The starting design was a helical minibinder of 89 residues, set against an addiction module antidote protein from Gammaproteobacteria.

Target sequence: MQSPEEVASYLNEALEDGDEALLLVALRRVAKNYPGGIRGLSNDLEMNRSSLNNALAPGGNPTIKTLRKIVDQLGYEIQLVPKQRNDHAEIT

Starting binder: SEKNRRLIRKLARRIRLLTPAITDYLKALAAALAKEEEEEEEEEEEEDDPYEEEDGEIDPATFEYFKKALEATIKELMKVIAAERAAQQ

Predicted structure:
Amino acid sequence: MQSPEEVASYLNEALEDGDEALLLVALRRVAKNYPGGIRGLSNDLEMNRSSLNNALAPGGNPTIKTLRKIVDQLGYEIQLVPKQRNDHAEIT
Amino acid sequence: SEKNRRLIRKLARRIRLLTPAITDYLKALAAALAKEEEEEEEEEEEEDDPYEEEDGEIDPATFEYFKKALEATIKELMKVIAAERAAQQ
Repeated sequence: MQSPEEVASYLNEALEDGDEALLLVALRRVAKNYPGGIRGLSNDLEMNRSSLNNALAPGGNPTIKTLRKIVDQLGYEIQLVPKQRNDHAEIT
Repeated sequence: SEKNRRLIRKLARRIRLLTPAITDYLKALAAALAKEEEEEEEEEEEEDDPYEEEDGEIDPATFEYFKKALEATIKELMKVIAAERAAQQ
């Protein structure tokens, strides 16, 4: 059972890891649960299924525009969160 | 050491994030292999897949990523463990 909050937490943790391939793998998992799966998502995005699969593959390199469209269609938003100032000060 | 504990926690989180995706991949692979065995042993329209079949579910880039990610994680863990043992004697 996955609530939207649990899905967002999973995606945010993948983002925090820093490995871009991990984020794409996580997004593909979420996309498989979209109504109609990857096929349904590609239809709603008006993307070819192969293009969506390649964008969400670990070696994919989607543009920012493509990534935003996918995340929006899945029902989520991208937000920037400031880093802690203690980490920032420690760097110098 | 605290630096090494942070590294271990980061590596553990990465494994936790990867695990559901690896599990899904392995289930799909096992299902595909089972279908190949059925097709060789019994060719009586018993059943293929009543649903759709999309060969893109088992994609080579996903396997290579999982392999590389696990190898890198194991490598880092080995380095951290060796460093901890050298420090403790």

The structures and outcomes that follow were computed, with each design judged at its modelled interface, and none was measured.

The binder's first helix laid Leu17, Leu18 and Pro20 against a surface formed by target Tyr10, Glu13, Leu22 and Arg29. From its third helix, Tyr65 and Phe66 rested on target Val25. Salt bridges joined binder Arg13, Arg14, Asp24, Glu52 and Asp59 to target Glu16, Asp17, Arg29, Arg39 and Arg28, respectively. Every edit was made in the binder, on the best design so far, called the baseline.

The first variant had asparagine in place of Arg16, isoleucine in place of Leu18 and aspartate in place of Thr62. The old residues had, in order, grazed target Glu13, leaned on target Leu22 and hydrogen-bonded to target Arg28. Together the edits weakened the predicted interaction. No reliable pose emerged, so the cause stayed unclear.

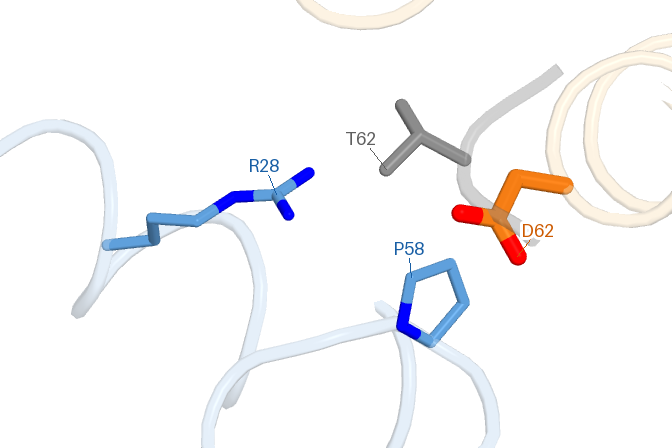
Aspartate in place of Thr62 near target Arg28 and Pro58, with the old side chain gray, the new one orange and target residues blue. In every panel, a dashed line is a polar contact in that particular model; the description keeps to bonds found in a majority of the models.

Next came leucine in place of Arg16, tryptophan in place of Ala21 and arginine in place of Tyr65. The first two positions made only glancing contacts, whereas Tyr65 lay against target Ala21, Val25 and Pro58 and hydrogen-bonded to target Asp19 and the Leu22 backbone. Predicted affinity trailed the baseline's by far, with no dependable pose. Arginine may have suited that largely nonpolar patch poorly, or tryptophan may have crowded the interface.

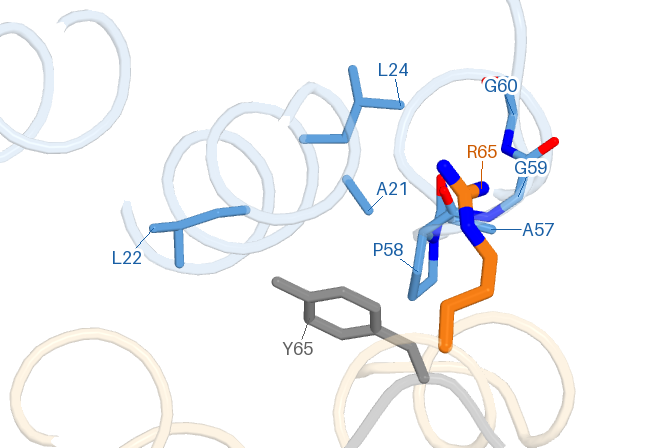
Arginine in place of Tyr65, overlaid on the earlier pose, near target Ala21, Leu22 and Pro58.

Another variant put methionine in place of Arg13, the partner of target Glu16, and glutamine in place of Leu17, which nestled among target Tyr10, Glu13 and Leu22. Next to the baseline, it was predicted to bind far worse. Its placement was uncertain, but losing a charge and a hydrophobic contact together was a plausible cause.

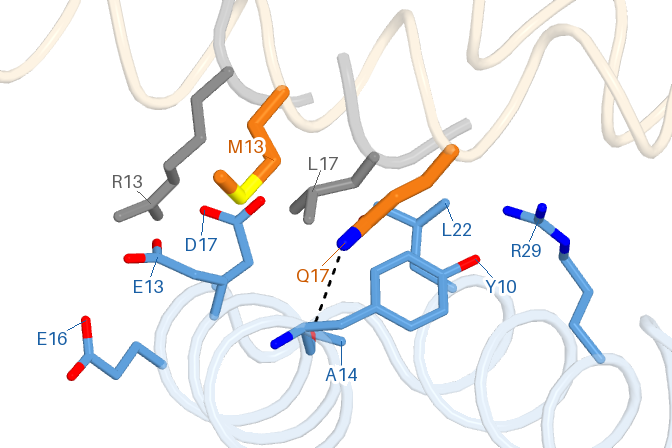
Methionine at 13 and glutamine at 17, with target Tyr10, Glu13, Glu16 and Leu22.

Lysine was then tried in place of both Arg13 and Arg14, which bridged to target Glu16 and Asp17. The modelled complex weakened greatly and had no trustworthy pose. Both charges survived, so arginine's reach or hydrogen-bonding geometry may have mattered at one position at least.

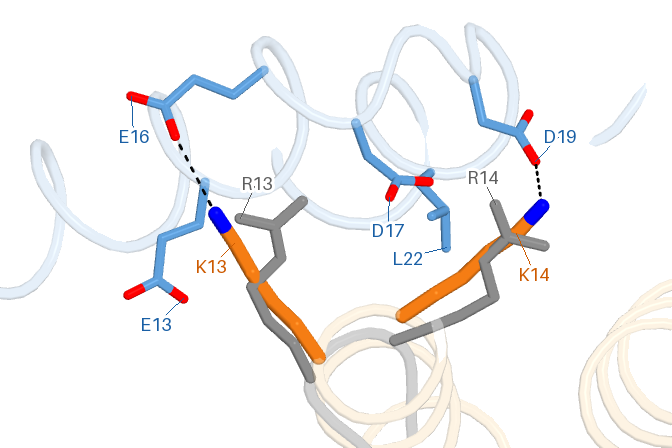
Lysines at 13 and 14, with target Glu16, Asp17 and Asp19.

Serine in place of Pro20, which touched target Tyr10 and Arg29, came with valine in place of Glu54, which had no steady partner. The pair left the predicted interaction about where it was. Ser20 hydrogen-bonded to target Arg29, and the pose shifted, adding packing elsewhere but losing polar links to target Tyr10 and Arg28. Gains and losses apparently cancelled, and the baseline stood.

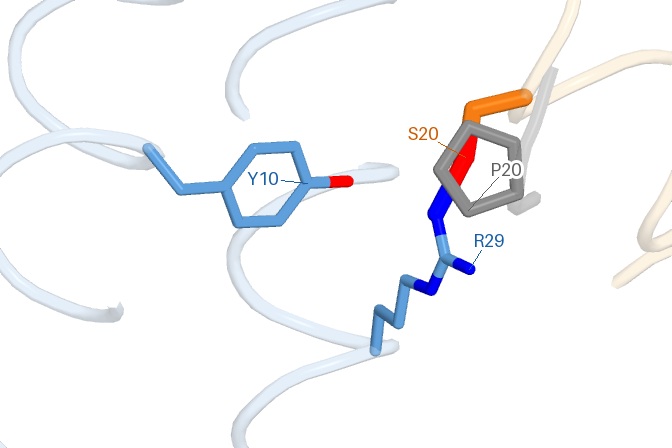
Serine in place of Pro20, with target Tyr10 and Arg29.

Leucine went in place of both Asp59, the loop residue paired with target Arg28, and Phe66, which rested on target Val25. The computed affinity roughly equalled the baseline's, and neither edit was kept. Leu66 only brushed the valine, and both the salt bridge and binder Thr62's hydrogen bond to target Arg28 disappeared. Those links thus seemed dispensable.

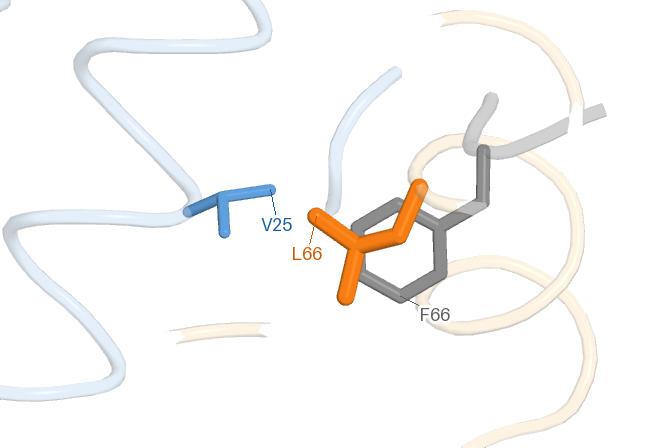
Leucine in place of Phe66, beside target Val25.

Proline in place of Arg14, the partner of target Asp17, accompanied serine in place of the noncontacting Glu54. This variant was expected to bind much worse than the baseline, and it could not be placed reliably. Proline lacks both a charge and a backbone amide hydrogen, so it may have disrupted the helix as well as the salt bridge.

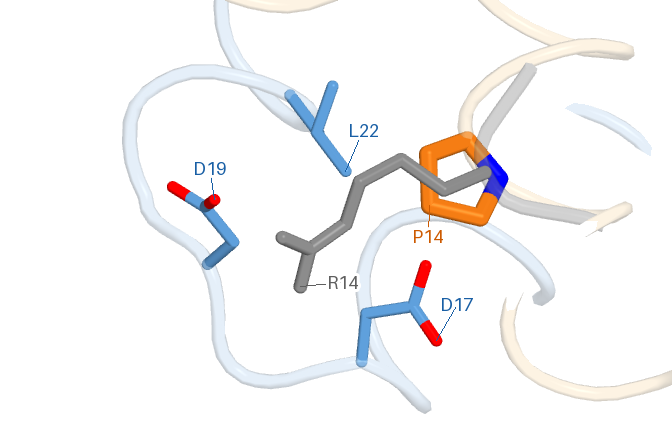
Proline in place of Arg14, with target Asp17, Asp19 and Leu22.

Tryptophan in place of Ala21, which skimmed target Val25 and Arg29, returned with valine in place of Tyr65, the ring beside target Pro58. Owing to these edits, the predicted complex weakened sharply, leaving no credible pose. Valine has neither tyrosine's reach nor its hydroxyl, though the bulky tryptophan again offered a second explanation.

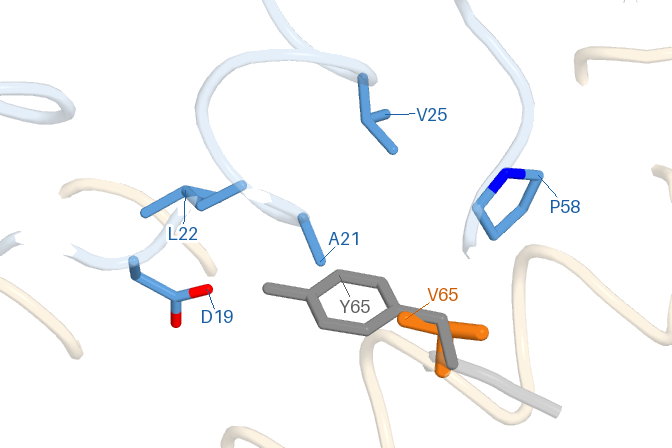
Valine in place of Tyr65, with target Asp19, Ala21, Leu22, Val25 and Pro58.

Leucine in place of Phe66, on target Val25, was next paired with threonine in place of Val80, a third-helix residue without steady target contact. The pair strengthened the predicted interaction, and both edits entered the baseline. The contacts did not explain why: Leu66 only grazed the valine, Thr80 found no partner, and binder Thr62 lost its hydrogen bond to target Arg28.

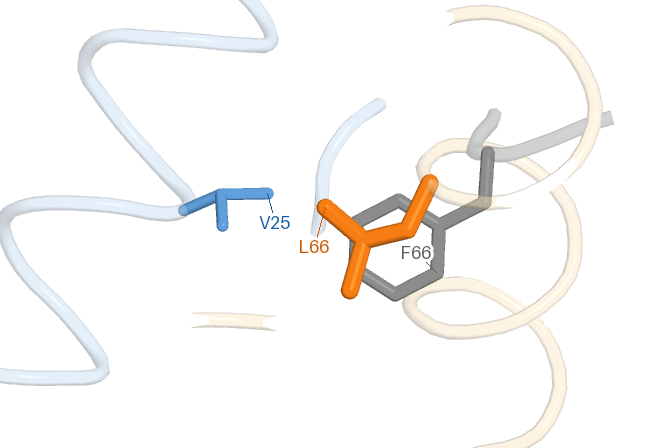
Leucine in place of Phe66, next to target Val25.

Threonine in place of Arg13 came with glutamate in place of Ala21. The arginine had held target Glu16 and the Glu13 backbone, while the alanine lightly touched target Tyr10, Val25 and Arg29. Predicted affinity fell below the baseline's. Glu21 packed against target Val25 and formed a salt bridge with target Arg29, but Thr13 merely brushed target Glu13. The new bridge probably could not repay the lost arginine contacts.

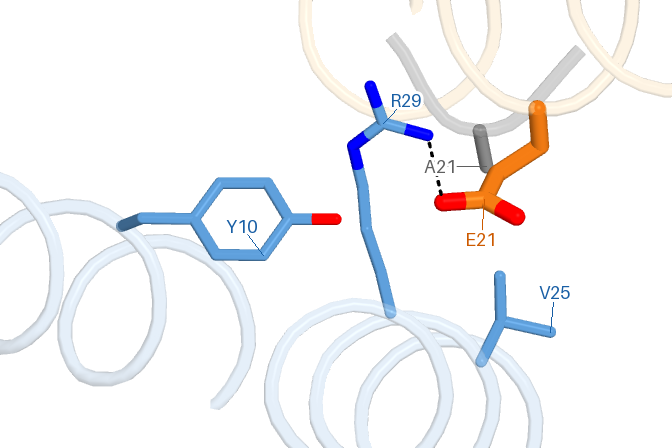
Glutamate in place of Ala21, with target Tyr10, Val25 and Arg29.

Serine in place of Arg13, with its same two partners, was combined with tryptophan in place of Asp49, a loop residue lacking any. Next to the baseline, predicted binding was worse. Neither new residue held a target contact, which again suggested that position 13 needed a long, positive side chain.

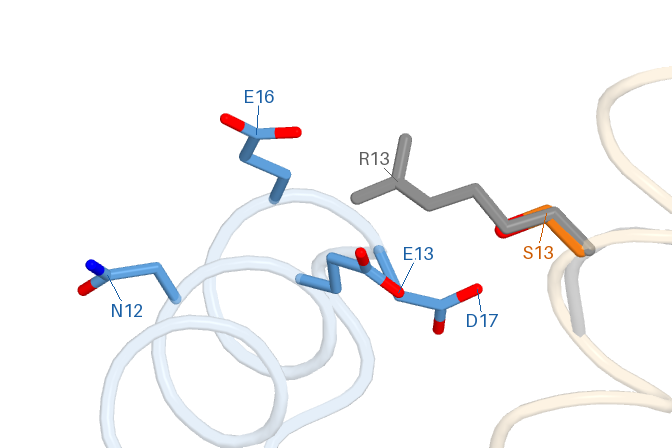
Serine in place of Arg13, with target Glu13, Glu16 and Asp17.

Lysine in place of Leu17 and phenylalanine in place of Leu18 altered two neighbors of target Leu22. The modelled complex became far weaker, with no convincing pose. Burying a charge at 17 could have been costly, as could fitting a larger ring at 18.

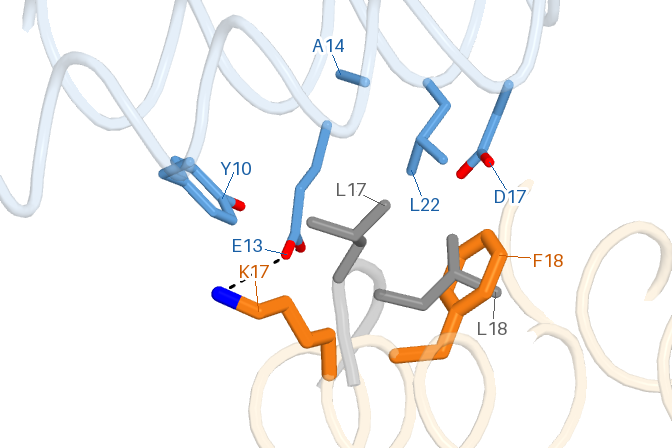
Lysine at 17 and phenylalanine at 18, with target Tyr10, Glu13 and Leu22.

Tyrosine in place of Arg14, which bridged to target Asp17, came with arginine in place of Tyr65, which spanned target Ala21, Leu22, Val25 and Pro58. These edits greatly weakened the predicted interaction and left the pose uncertain. Three variants lacking Tyr65 had now fared badly, suggesting an anchoring role, though each carried other edits.

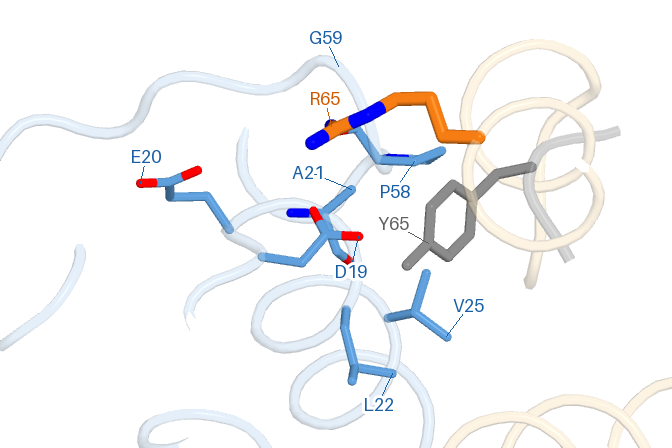
Arginine in place of Tyr65, overlaid on the earlier pose, near target Asp19, Val25 and Pro58.

Phenylalanine went in place of the noncontacting Tyr51, and isoleucine in place of Thr62, which now only skirted target Val25, Arg28 and Pro58. The expected affinity about matched the baseline's, so neither was retained. Ile62 packed against target Arg28 and Pro58, but the extra contact evidently brought no net benefit.

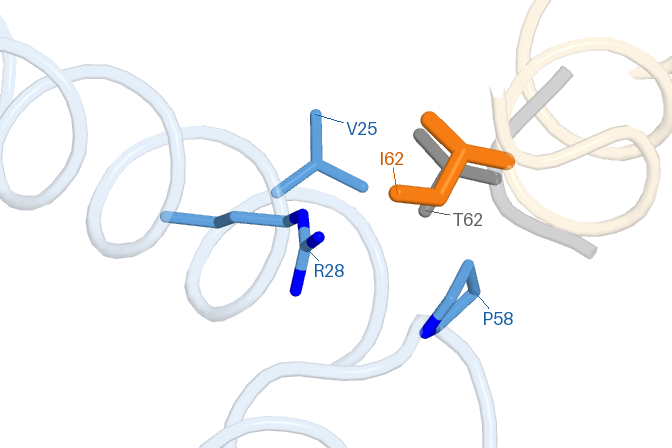
Isoleucine in place of Thr62, with target Val25, Arg28 and Pro58.

The two leucines on target Leu22 were revisited with phenylalanine in place of Leu17 and lysine in place of Leu18. The variant was predicted to bind far worse than the baseline, and had no reliable pose. Either arrangement of ring and charge fared badly, hinting that this patch preferred moderately sized aliphatic side chains.

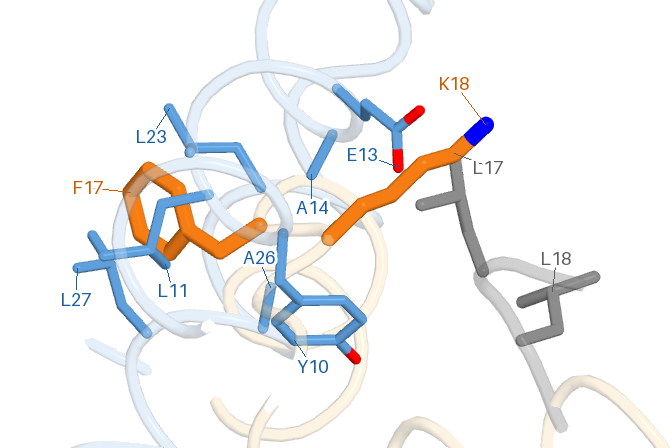
Phenylalanine at 17 and lysine at 18, overlaid on the earlier pose, near target Tyr10, Glu13 and Ala14.

Phenylalanine in place of Tyr25, which had no steady partner, accompanied glutamate in place of Ala61, which grazed target Pro58 from the third helix. Owing to the pair, the modelled complex strengthened, and this became the baseline. Phe25 made no contact, while Glu61 lay against target Pro58 and hydrogen-bonded to the target's Gly59 backbone. Reaching that loop was the likelier source of the gain, though the edits were never separated.

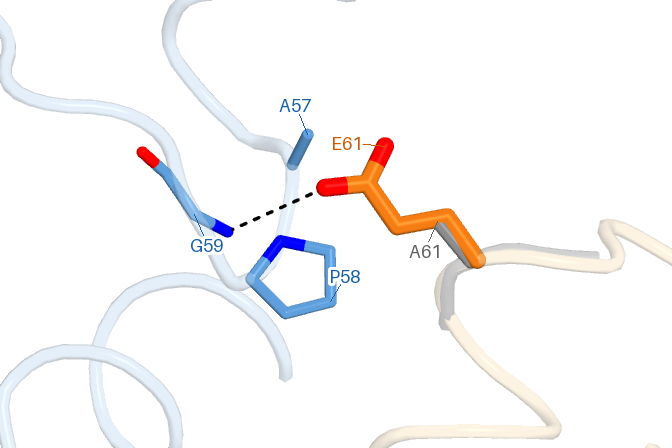
Glutamate in place of Ala61, with target Ala57, Pro58 and Gly59.

Arginine then went in place of Asp24, the partner of target Arg29, and alanine in place of Asp55, which brushed target Lys32. The edits markedly weakened the predicted interaction. Ala55 lost contact, and Arg24 hydrogen-bonded to target Gln2 but sat close to target Arg29. Turning attraction into repulsion probably outweighed the new bonds.

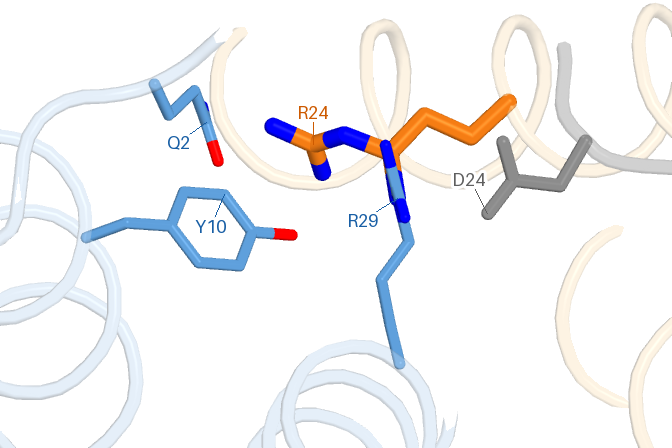
Arginine in place of Asp24, with target Gln2, Tyr10 and Arg29.

Another variant combined lysine in place of Arg14, leucine in place of Ala21 and glutamate in place of Asp48. The arginine had bridged to target Asp17, the alanine had skimmed target Val25 and Arg29, and the aspartate had no partner. Predicted affinity exceeded the baseline's, and all three edits were carried forward. Lys14 bridged to both target Asp17 and Asp19 and touched target Leu22, while Leu21 packed against target Val25 and Arg29. Either could explain the gain, as Glu48 made no contact. Since lysine was tolerated here, the earlier double-lysine setback may have stemmed from position 13.

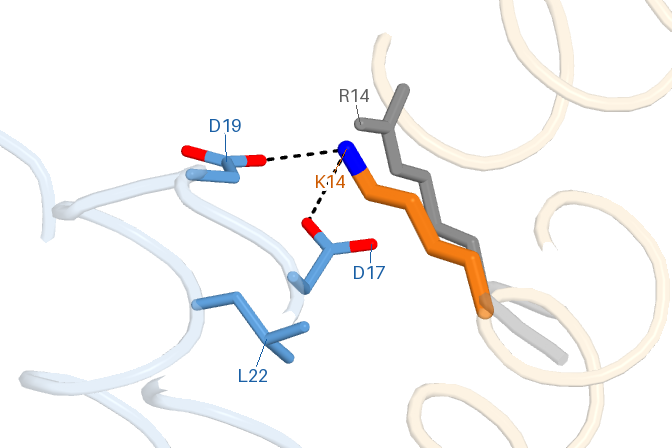
Lysine in place of Arg14, with target Asp17, Asp19 and Leu22.

Arginine in place of Glu2, glutamate in place of Ala28 and phenylalanine in place of Tyr51 altered residues whose only contact was the tyrosine's light touch on target Arg39. The variant was predicted to bind about as well as the baseline, which stayed. Glu28 bridged to target Lys32, Arg2 grazed target Ile91 and Thr92, and Phe51 had no partner. Such peripheral contacts apparently added little.

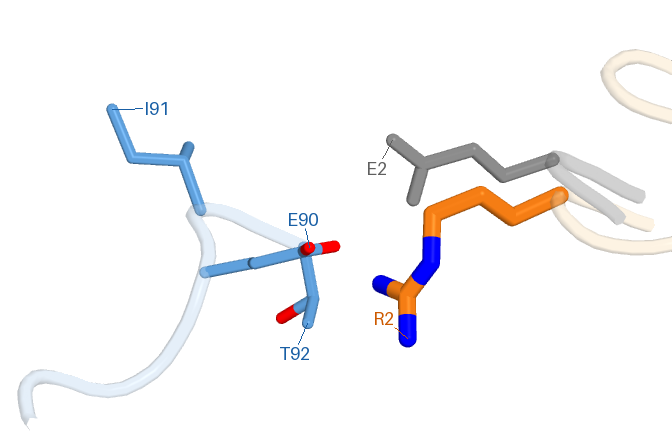
Arginine in place of Glu2, with target Glu90, Ile91 and Thr92.

The best design overall thus carried Lys14, Leu21, Phe25, Glu48, Glu61, Leu66 and Thr80. It was predicted to bind far better than the start, through a confidently modelled interface.

Final binder: SEKNRRLIRKLARKIRLLTPLITDFLKALAAALAKEEEEEEEEEEEEEDPYEEEDGEIDPETFEYLKKALEATIKELMKTIAAERAAQQ

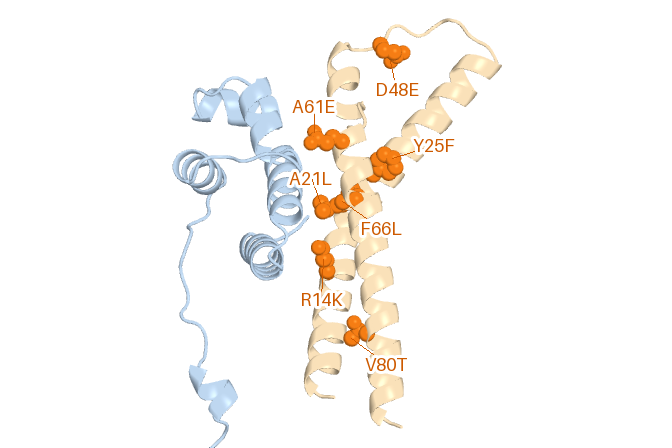
The final complex, with the target pale blue, the binder pale orange and side chains that differ from the start as orange spheres.

Although no edit was tested alone, the predictions favored a hydrophobic center with matched charges around it. The center comprised binder Leu17 against target Tyr10 and Leu22, binder Leu21 over target Val25, and binder Tyr65, whose ring and hydroxyl suited the patch around target Asp19, Ala21, Val25 and Pro58. The target's acidic face called for positive partners: arginine at binder position 13 for Glu16, and lysine at 14 for Asp17 and Asp19. Target Arg29 called for an acid at binder position 24, and the target's Pro58 loop accommodated glutamate at 61.

The predictions were less sensitive to contacts with target Arg28 and at the periphery. They disfavored variants that replaced binder Arg13 or Tyr65, put polar, charged or aromatic residues at 17, placed proline at 14, or set a positive charge at 24 against target Arg29.